# Mutational analysis of a minibinder against an Alistipes megaguti sigma factor

The target was a sigma factor from Alistipes megaguti, or possibly one domain of it.

Target sequence: MYCPPPGFEEIYAKYKSYFVRIAMSYVWDRMAAEDIVTDSFVVFWTNRHDLDQRNIPTYIYTVIVRKCRNWLRDRVQHQRAHDTLQQTELRILEDS

Starting binder sequence: MSEKLGMTQEEKEETAEILREIRTTMIENIKKKNPGDIEKIAELSKEATEIVNGIIERIMAAQ

The two are predicted to dock like this:
């Protein structure tokens, strides 16, 4: 039975819609953005025991941006060059 | 497209505020993970700021 701490439920309800908006700024596909955000909360859930509560939104954000980068990379196999610049911008998040 | 989010100005401003808080936390984490490495902290913090500010700009410009 899932029983989140008080901050988790508030974070999930408050941030999910904002994270979808953030993901939409990278991807041009509402369904992809919602899937990426859902998957990112799953990653958060899996790793939650290693996290300080102050870091939770930032952690989920970094997972989202990583997944957006991967989604765009997969589409670059079918679209050319234009999205390569985003990989440079995302390397900082990987070092976090 | 990200520009087709249909966000109100209030929603854009709320999202931007969340992103600024995330930017602050990212910079704090960079400092914690790279103690004493002033050049790496500066480089990573500058790039994190540019990335987050770029997102804010796209969201604020969206129709």
């Amino acid at each position: 039975m899932y029983c989140p701490p008080p901050g988790f439920e508030e974070i999930y309800a408050k941030y999910k819609s904002y994270f979808v908006r953030i993901a939409m700024s990278y991807v041009w596909d509402r369904m992809a953005a919602e899937d990426i955000v859902t998957d990112s909360f799953v990653v958060f859930w899996t790793n939650r025991h290693d996290l300080d509560q102050r870091n939770i939104p930032t952690y989920i954000y970094t997972v989202i941006v990583r997944k957006c980068r991967n989604w765009l990379r997969d589409r670059v196999q079918h679209q050319r060059a234009h999205d390569t610049l985003q990989q440079t911008e995302l390397r900082i998040l990987e070092d976090s | 497209m990200s520009e087709k989010l249909g966000m109100t100005q209030e929603e854009k401003e709320e999202t931007a505020e969340i992103l600024r808080e995330i930017r602050t936390t990212m910079i704090e984490n960079i400092k914690k993970k790279n103690p004493g490495d002033i050049e790496k902290i500066a480089e990573l913090s500058k790039e994190a700021t540019e990335i987050v500010n770029g997102i804010i700009e796209r969201i604020m410009a969206a129709q």

Nothing was measured experimentally, and all structures and binding effects are computational predictions.

## 1. Mutant R58W

Binder R58, in helix 2, formed a hydrogen bond to the backbone of target S25. Should R58W be adopted, the target was predicted to be held more weakly. The mutant could not be placed reliably on the target. Tryptophan probably could not reproduce the reach and hydrogen-bonding geometry of arginine.

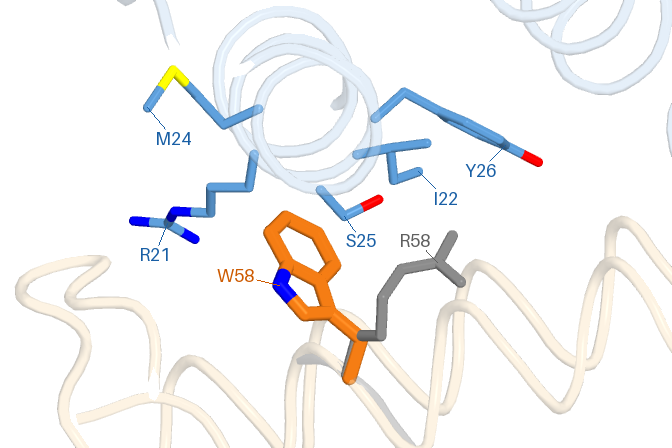
R58W overlaid on the parent's pose, with the old side chain gray, the new one orange, and target residues, including M24, S25 and Y26, blue. Throughout, dashed lines are the polar contacts of just the one model drawn; the text counts only contacts that most of the models share.

## 2. Mutant I22M

In helix 1, binder I22 lay against target T58 and Y61. The I22M mutation compromised predicted affinity, and no dependable binding mode emerged. Methionine is also hydrophobic, but its flexible, unbranched chain may have filled this site less well than compact isoleucine.

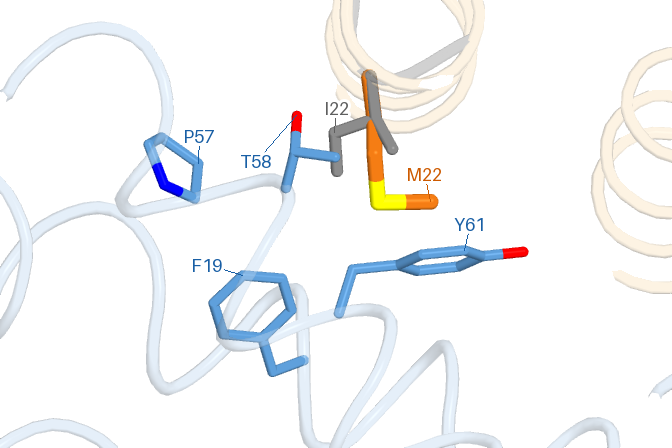
I22M on the parent's pose, beside target T58 and Y61.

## 3. Mutant M1Q/T15K/I51W

Binder M1, at the N-terminus, grazed target W28, while T15 in helix 1 met target I22 and I51 in helix 2 met target E89. In silico, M1Q, T15K and I51W together lowered affinity. The complex was left uncertain. Lysine near target R21 or the bulk of tryptophan could have been responsible, but their effects were not separated.

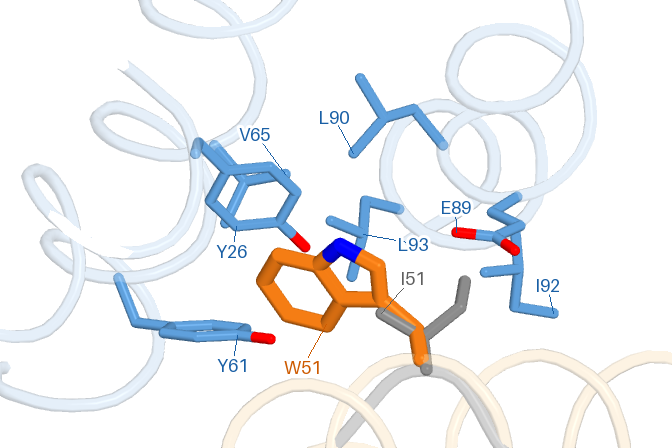
I51W on the parent's pose, with target Y26, Y61 and E89.

## 4. Mutant M7L/M26L/L44Y

Binder M7, in the N-terminal loop, rested on target R21, and M26 in helix 1 on target Y61. L44 in helix 2 only brushed target I92 and D95. The combination of M7L, M26L and L44Y amounted to a large upgrade to predicted binding, and this mutant became the parent.

L7 stayed on target R21, L26 reached target T58 as well as Y61, and Y44 made no persistent contact. Target R21 also gained hydrogen bonds with the binder's E11 backbone and T15, which now packed against it. The less flexible leucines may have seated helix 1 better, although no single mutation could be credited.

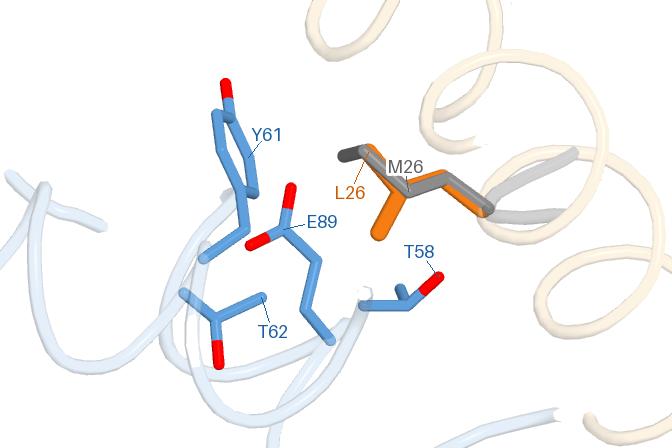
M26L beside target T58 and Y61, with the earlier binder overlaid on the mutant's pose.

## 5. Mutant L19F

Binder L19, in helix 1, sat against target I22 and Y61. With L19F adopted, the target was expected to be held far more weakly. No convincing pose was found, suggesting that the space between these target residues accommodated leucine but not a rigid aromatic ring.

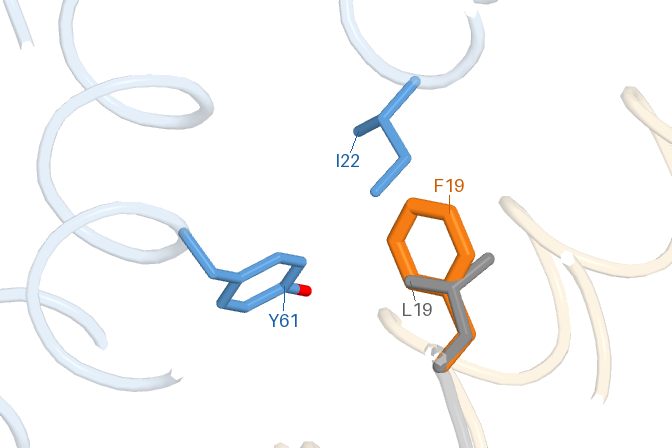
L19F on the parent's pose, beside target I22 and Y61.

## 6. Mutant I18K

Binder I18, also in helix 1, leaned on target Y18. The I18K mutation severely compromised computed affinity. The binder's position became unclear, plausibly because lysine brought a charge, costly to strip of water, onto a largely nonpolar aromatic surface.

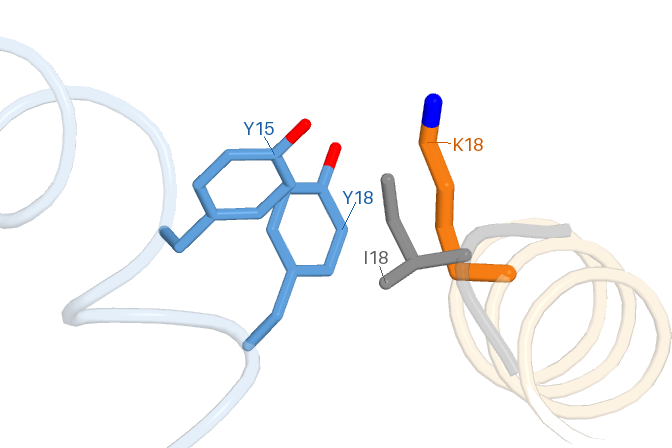
I18K with target Y15 and Y18.

## 7. Mutant L26F/E28Q/R58E

Binder L26 contacted target T58 and Y61, E28 in helix 1 had no lasting partner, and R58 bonded to the backbone of target S25. In silico, L26F, E28Q and R58E sharply lowered affinity. No reliable complex resulted. Glutamate cannot donate a hydrogen bond as arginine does, and phenylalanine may have crowded position 26, so either could have contributed.

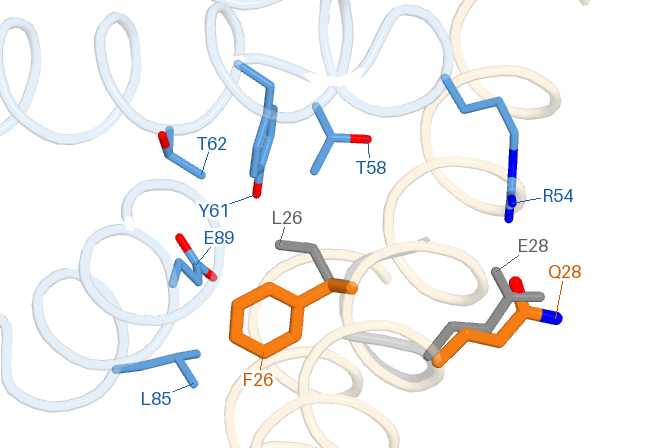
L26F and E28Q on the parent's pose, with target R54, T58 and Y61.

## 8. Mutant E28F/I30S/E47D

Binder E28 and I30 in helix 1, and E47 in helix 2, all lacked stable target contacts. Together, E28F, I30S and E47D represented a major downgrade to predicted binding. None of the new residues engaged the target, but the pose shifted and binder I41 met target T62. The effect was presumably indirect, perhaps because serine and aspartate support helices poorly.

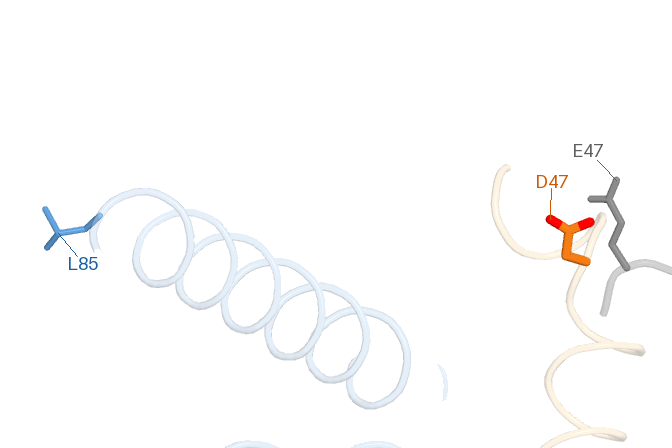
E47D with target L85.

## 9. Mutant L19M/A48P/I51L

Binder L19 packed against target I22 and Y61. In helix 2, A48 skimmed target E89, and I51 lightly touched target Y26, Y61 and R69. Should L19M, A48P and I51L be adopted, a much weaker hold on the target was predicted. The docking was unresolved. Proline, which interrupts helical hydrogen bonding, was a likely cause but was not tested alone.

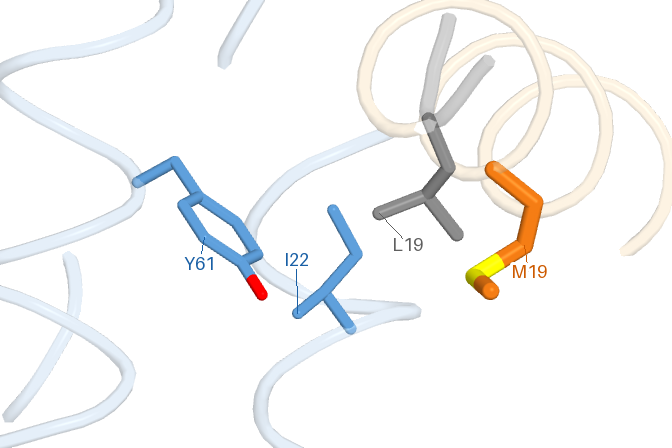
L19M on the parent's pose, beside target I22 and Y61.

## 10. Mutant E11K/I22R

Binder E11, in helix 1, lay against target R21 and made a backbone hydrogen bond with it, while binder I22 contacted target T58 and Y61. The E11K and I22R mutations greatly compromised modelled affinity, leaving no trustworthy pose. Lysine may have repelled target R21, and arginine would have brought charge into a hydrophobic contact.

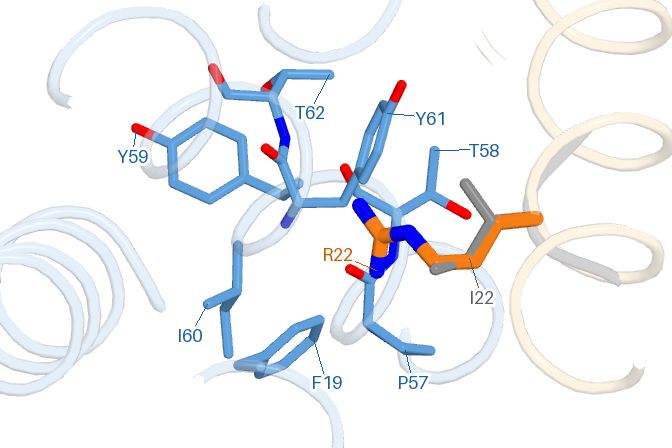
I22R on the parent's pose, with target P57, T58 and Y61.

## 11. Mutant I30M

Binder I30, late in helix 1, had no consistent contact with the target. In silico, I30M lowered affinity substantially, and the binder could not be positioned with confidence. The contacts did not explain this result, though a role for isoleucine in the binder's own fold was possible.

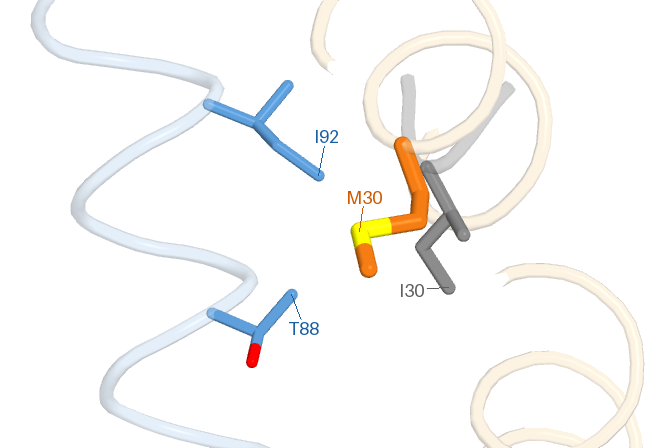
I30M on the parent's pose, with target T88 and I92.

## 12. Mutant I22F

Binder I22 rested on target T58 and Y61. I22F was a severe downgrade to computed binding, with no well-defined complex. Taken with the methionine and arginine mutants, this suggested that the site needed a particular shape and that hydrophobicity alone was insufficient.

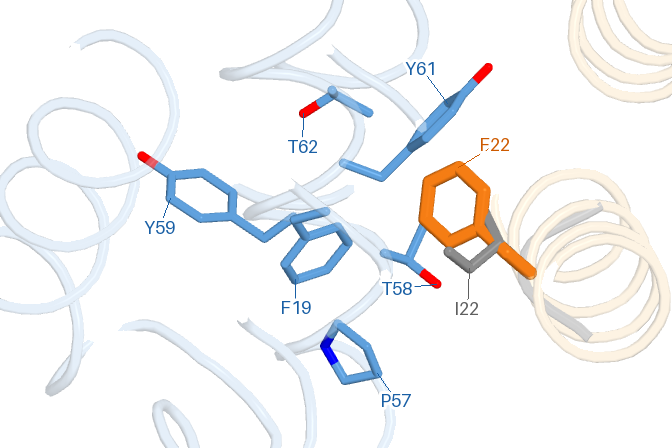
I22F on the parent's pose, with target F19, T58 and Y61.

## 13. Mutant A48V

Binder A48 made only glancing contact with target E89. Were A48V adopted, the target was expected to be held much more weakly. V48 had no regular target partner, while binder L5 gained contact with target W28. These changes did not account for the loss. Valine's extra bulk and lower helix propensity may have disturbed helix 2.

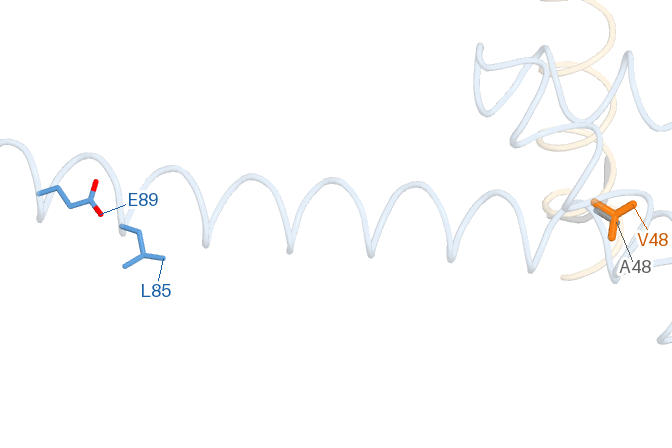
A48V with target L85 and E89.

## 14. Mutant E11D/A48G/I59V

Binder E11 engaged target R21, A48 grazed target E89, and I59 in helix 2 lay on target I22. The E11D, A48G and I59V mutations heavily compromised predicted affinity. No secure pose remained. Each shortened a side chain and tends to weaken a helix, so poorer packing and a looser fold were both plausible.

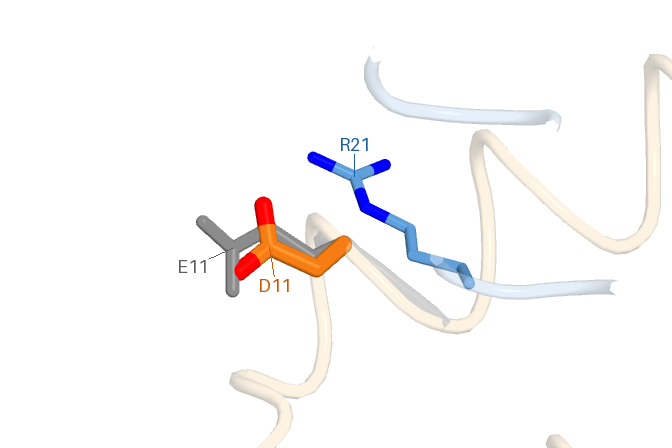
E11D on the parent's pose, beside target R21.

## 15. Mutant L5V/I30F

Binder L5, in the N-terminal loop, contacted target M24, whereas I30 had no stable partner. In silico, L5V with I30F lowered affinity greatly, and the arrangement of the complex was doubtful. Valine may have fallen short of target M24, but every I30 replacement had accompanied a large loss, so L5V could not be singled out.

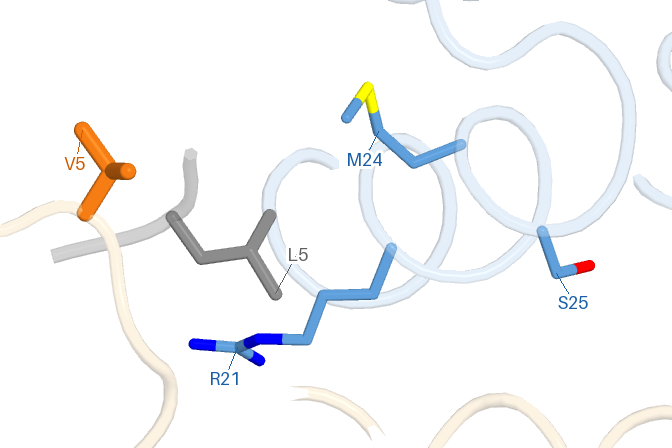
L5V with target R21, M24 and S25.

## 16. Mutant S2R/K4Y

In the N-terminal loop, binder S2 made no sustained contact, and K4 brushed target M24 and W28. S2R with K4Y was an upgrade to predicted binding, and both were carried into the new parent. R2 remained unengaged and Y4 only skimmed target M24, so the contacts offered no clear explanation and neither mutation could be credited alone.

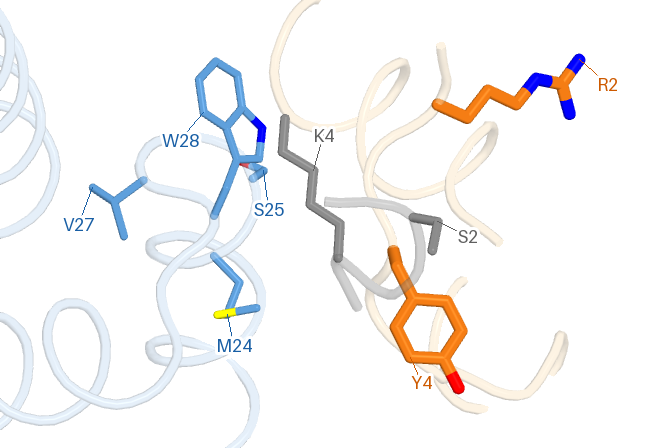
K4Y and S2R with target M24 and W28.

## 17. Mutant I22V/N29R

In helix 1, binder I22 met target T58 and Y61, and N29 formed a hydrogen bond to target N55. Should I22V and N29R be adopted, the predicted hold on the target would be far weaker. The pose was indeterminate. Valine may have underfilled its site, while arginine may have broken the hydrogen bond and added charge near target R54.

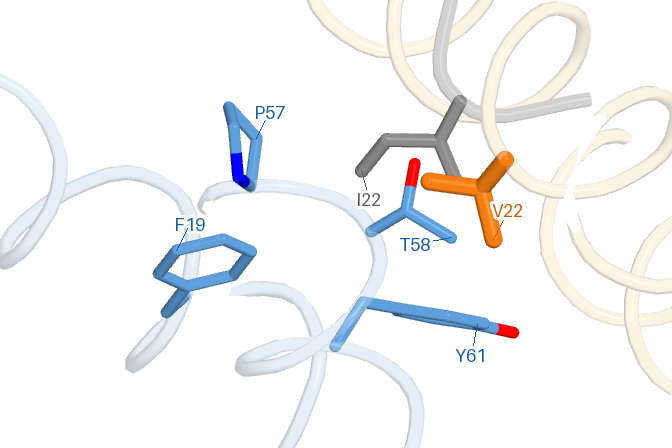
I22V with target P57, T58 and Y61.

## 18. Mutant E11R/T15H

Binder E11 and T15 both packed against and hydrogen bonded with target R21, and E11 also formed a salt bridge to it. The E11R and T15H mutations strongly compromised expected affinity. No credible pose was obtained. Charge reversal and the replacement of a small hydroxyl side chain with a ring probably disrupted this polar cluster, in unknown proportions.

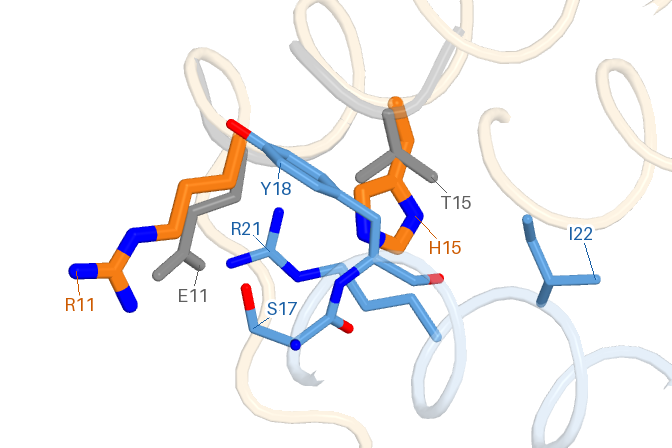
T15H and E11R on the parent's pose, with target Y18 and R21.

## 19. Mutant I18F

Binder I18 lay against target Y18. In silico, I18F raised affinity, and the mutation was kept. F18 contacted target Y15, Y18, F19, I22 and P57. Binder I22 also reached target P57, although binder I59 lost contact with target I22. The ring probably filled an aromatic, nonpolar hollow that isoleucine only partly occupied, consistent with the loss predicted for lysine.

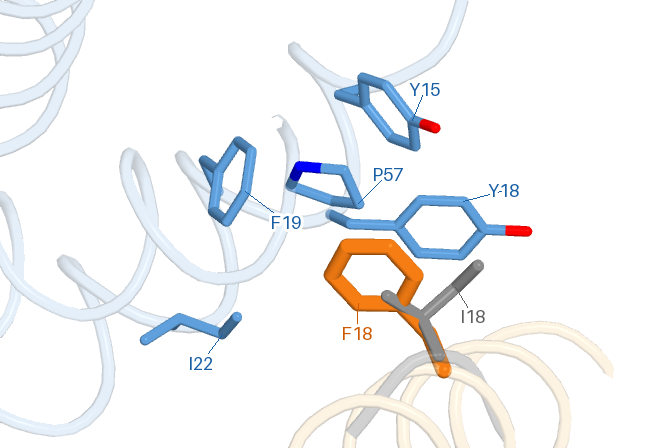
I18F with target Y15, Y18, F19, I22 and P57.

## The final design and what the target favors

The best design carried S2R, K4Y, M7L, I18F, M26L and L44Y. Its interface was modelled with confidence, and it was predicted to bind far better than the starting design.

Final binder sequence: MREYLGLTQEEKEETAEFLREIRTTLIENIKKKNPGDIEKIAEYSKEATEIVNGIIERIMAAQ

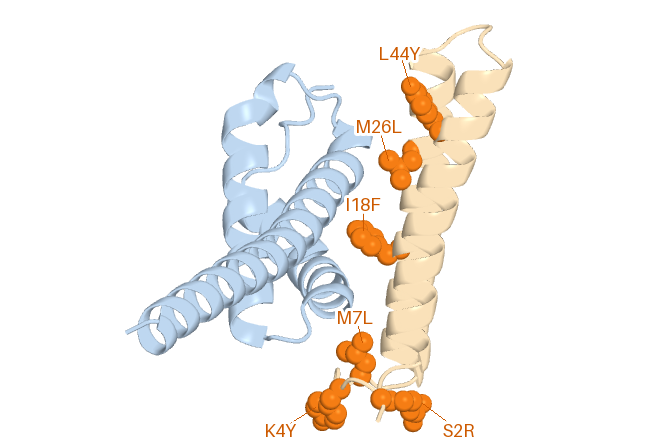
The final complex, with the target pale blue, the binder pale orange, and side chains that differ from the start as orange spheres.

The predictions favored a closely fitted hydrophobic face on binder helix 1. Position 18 suited phenylalanine, facing the target's Y15, Y18 and F19. Positions 19, 22 and 26 suited leucine, isoleucine and leucine, along target I22, T58 and Y61, although L26 was never assessed alone. Binder I55 in helix 2 completed this surface against target I22, Y26 and Y61.

Around this core, the favored designs held target R21 with binder L7 and the small, polar T15, and covered target M24 and W28 with binder L5. They retained binder N29 and R58 for hydrogen bonds to target N55 and S25.

The predictions argued against lysine at binder position 18, aromatic rings at 19, 22 or 58, and methionine at 22. Positive charge at 11 or 15, near target R21, also looked unfavorable, though it was tried only alongside other mutations. Finally, they favored keeping binder I30 and A48, whose replacement was costly despite little direct contact with the target.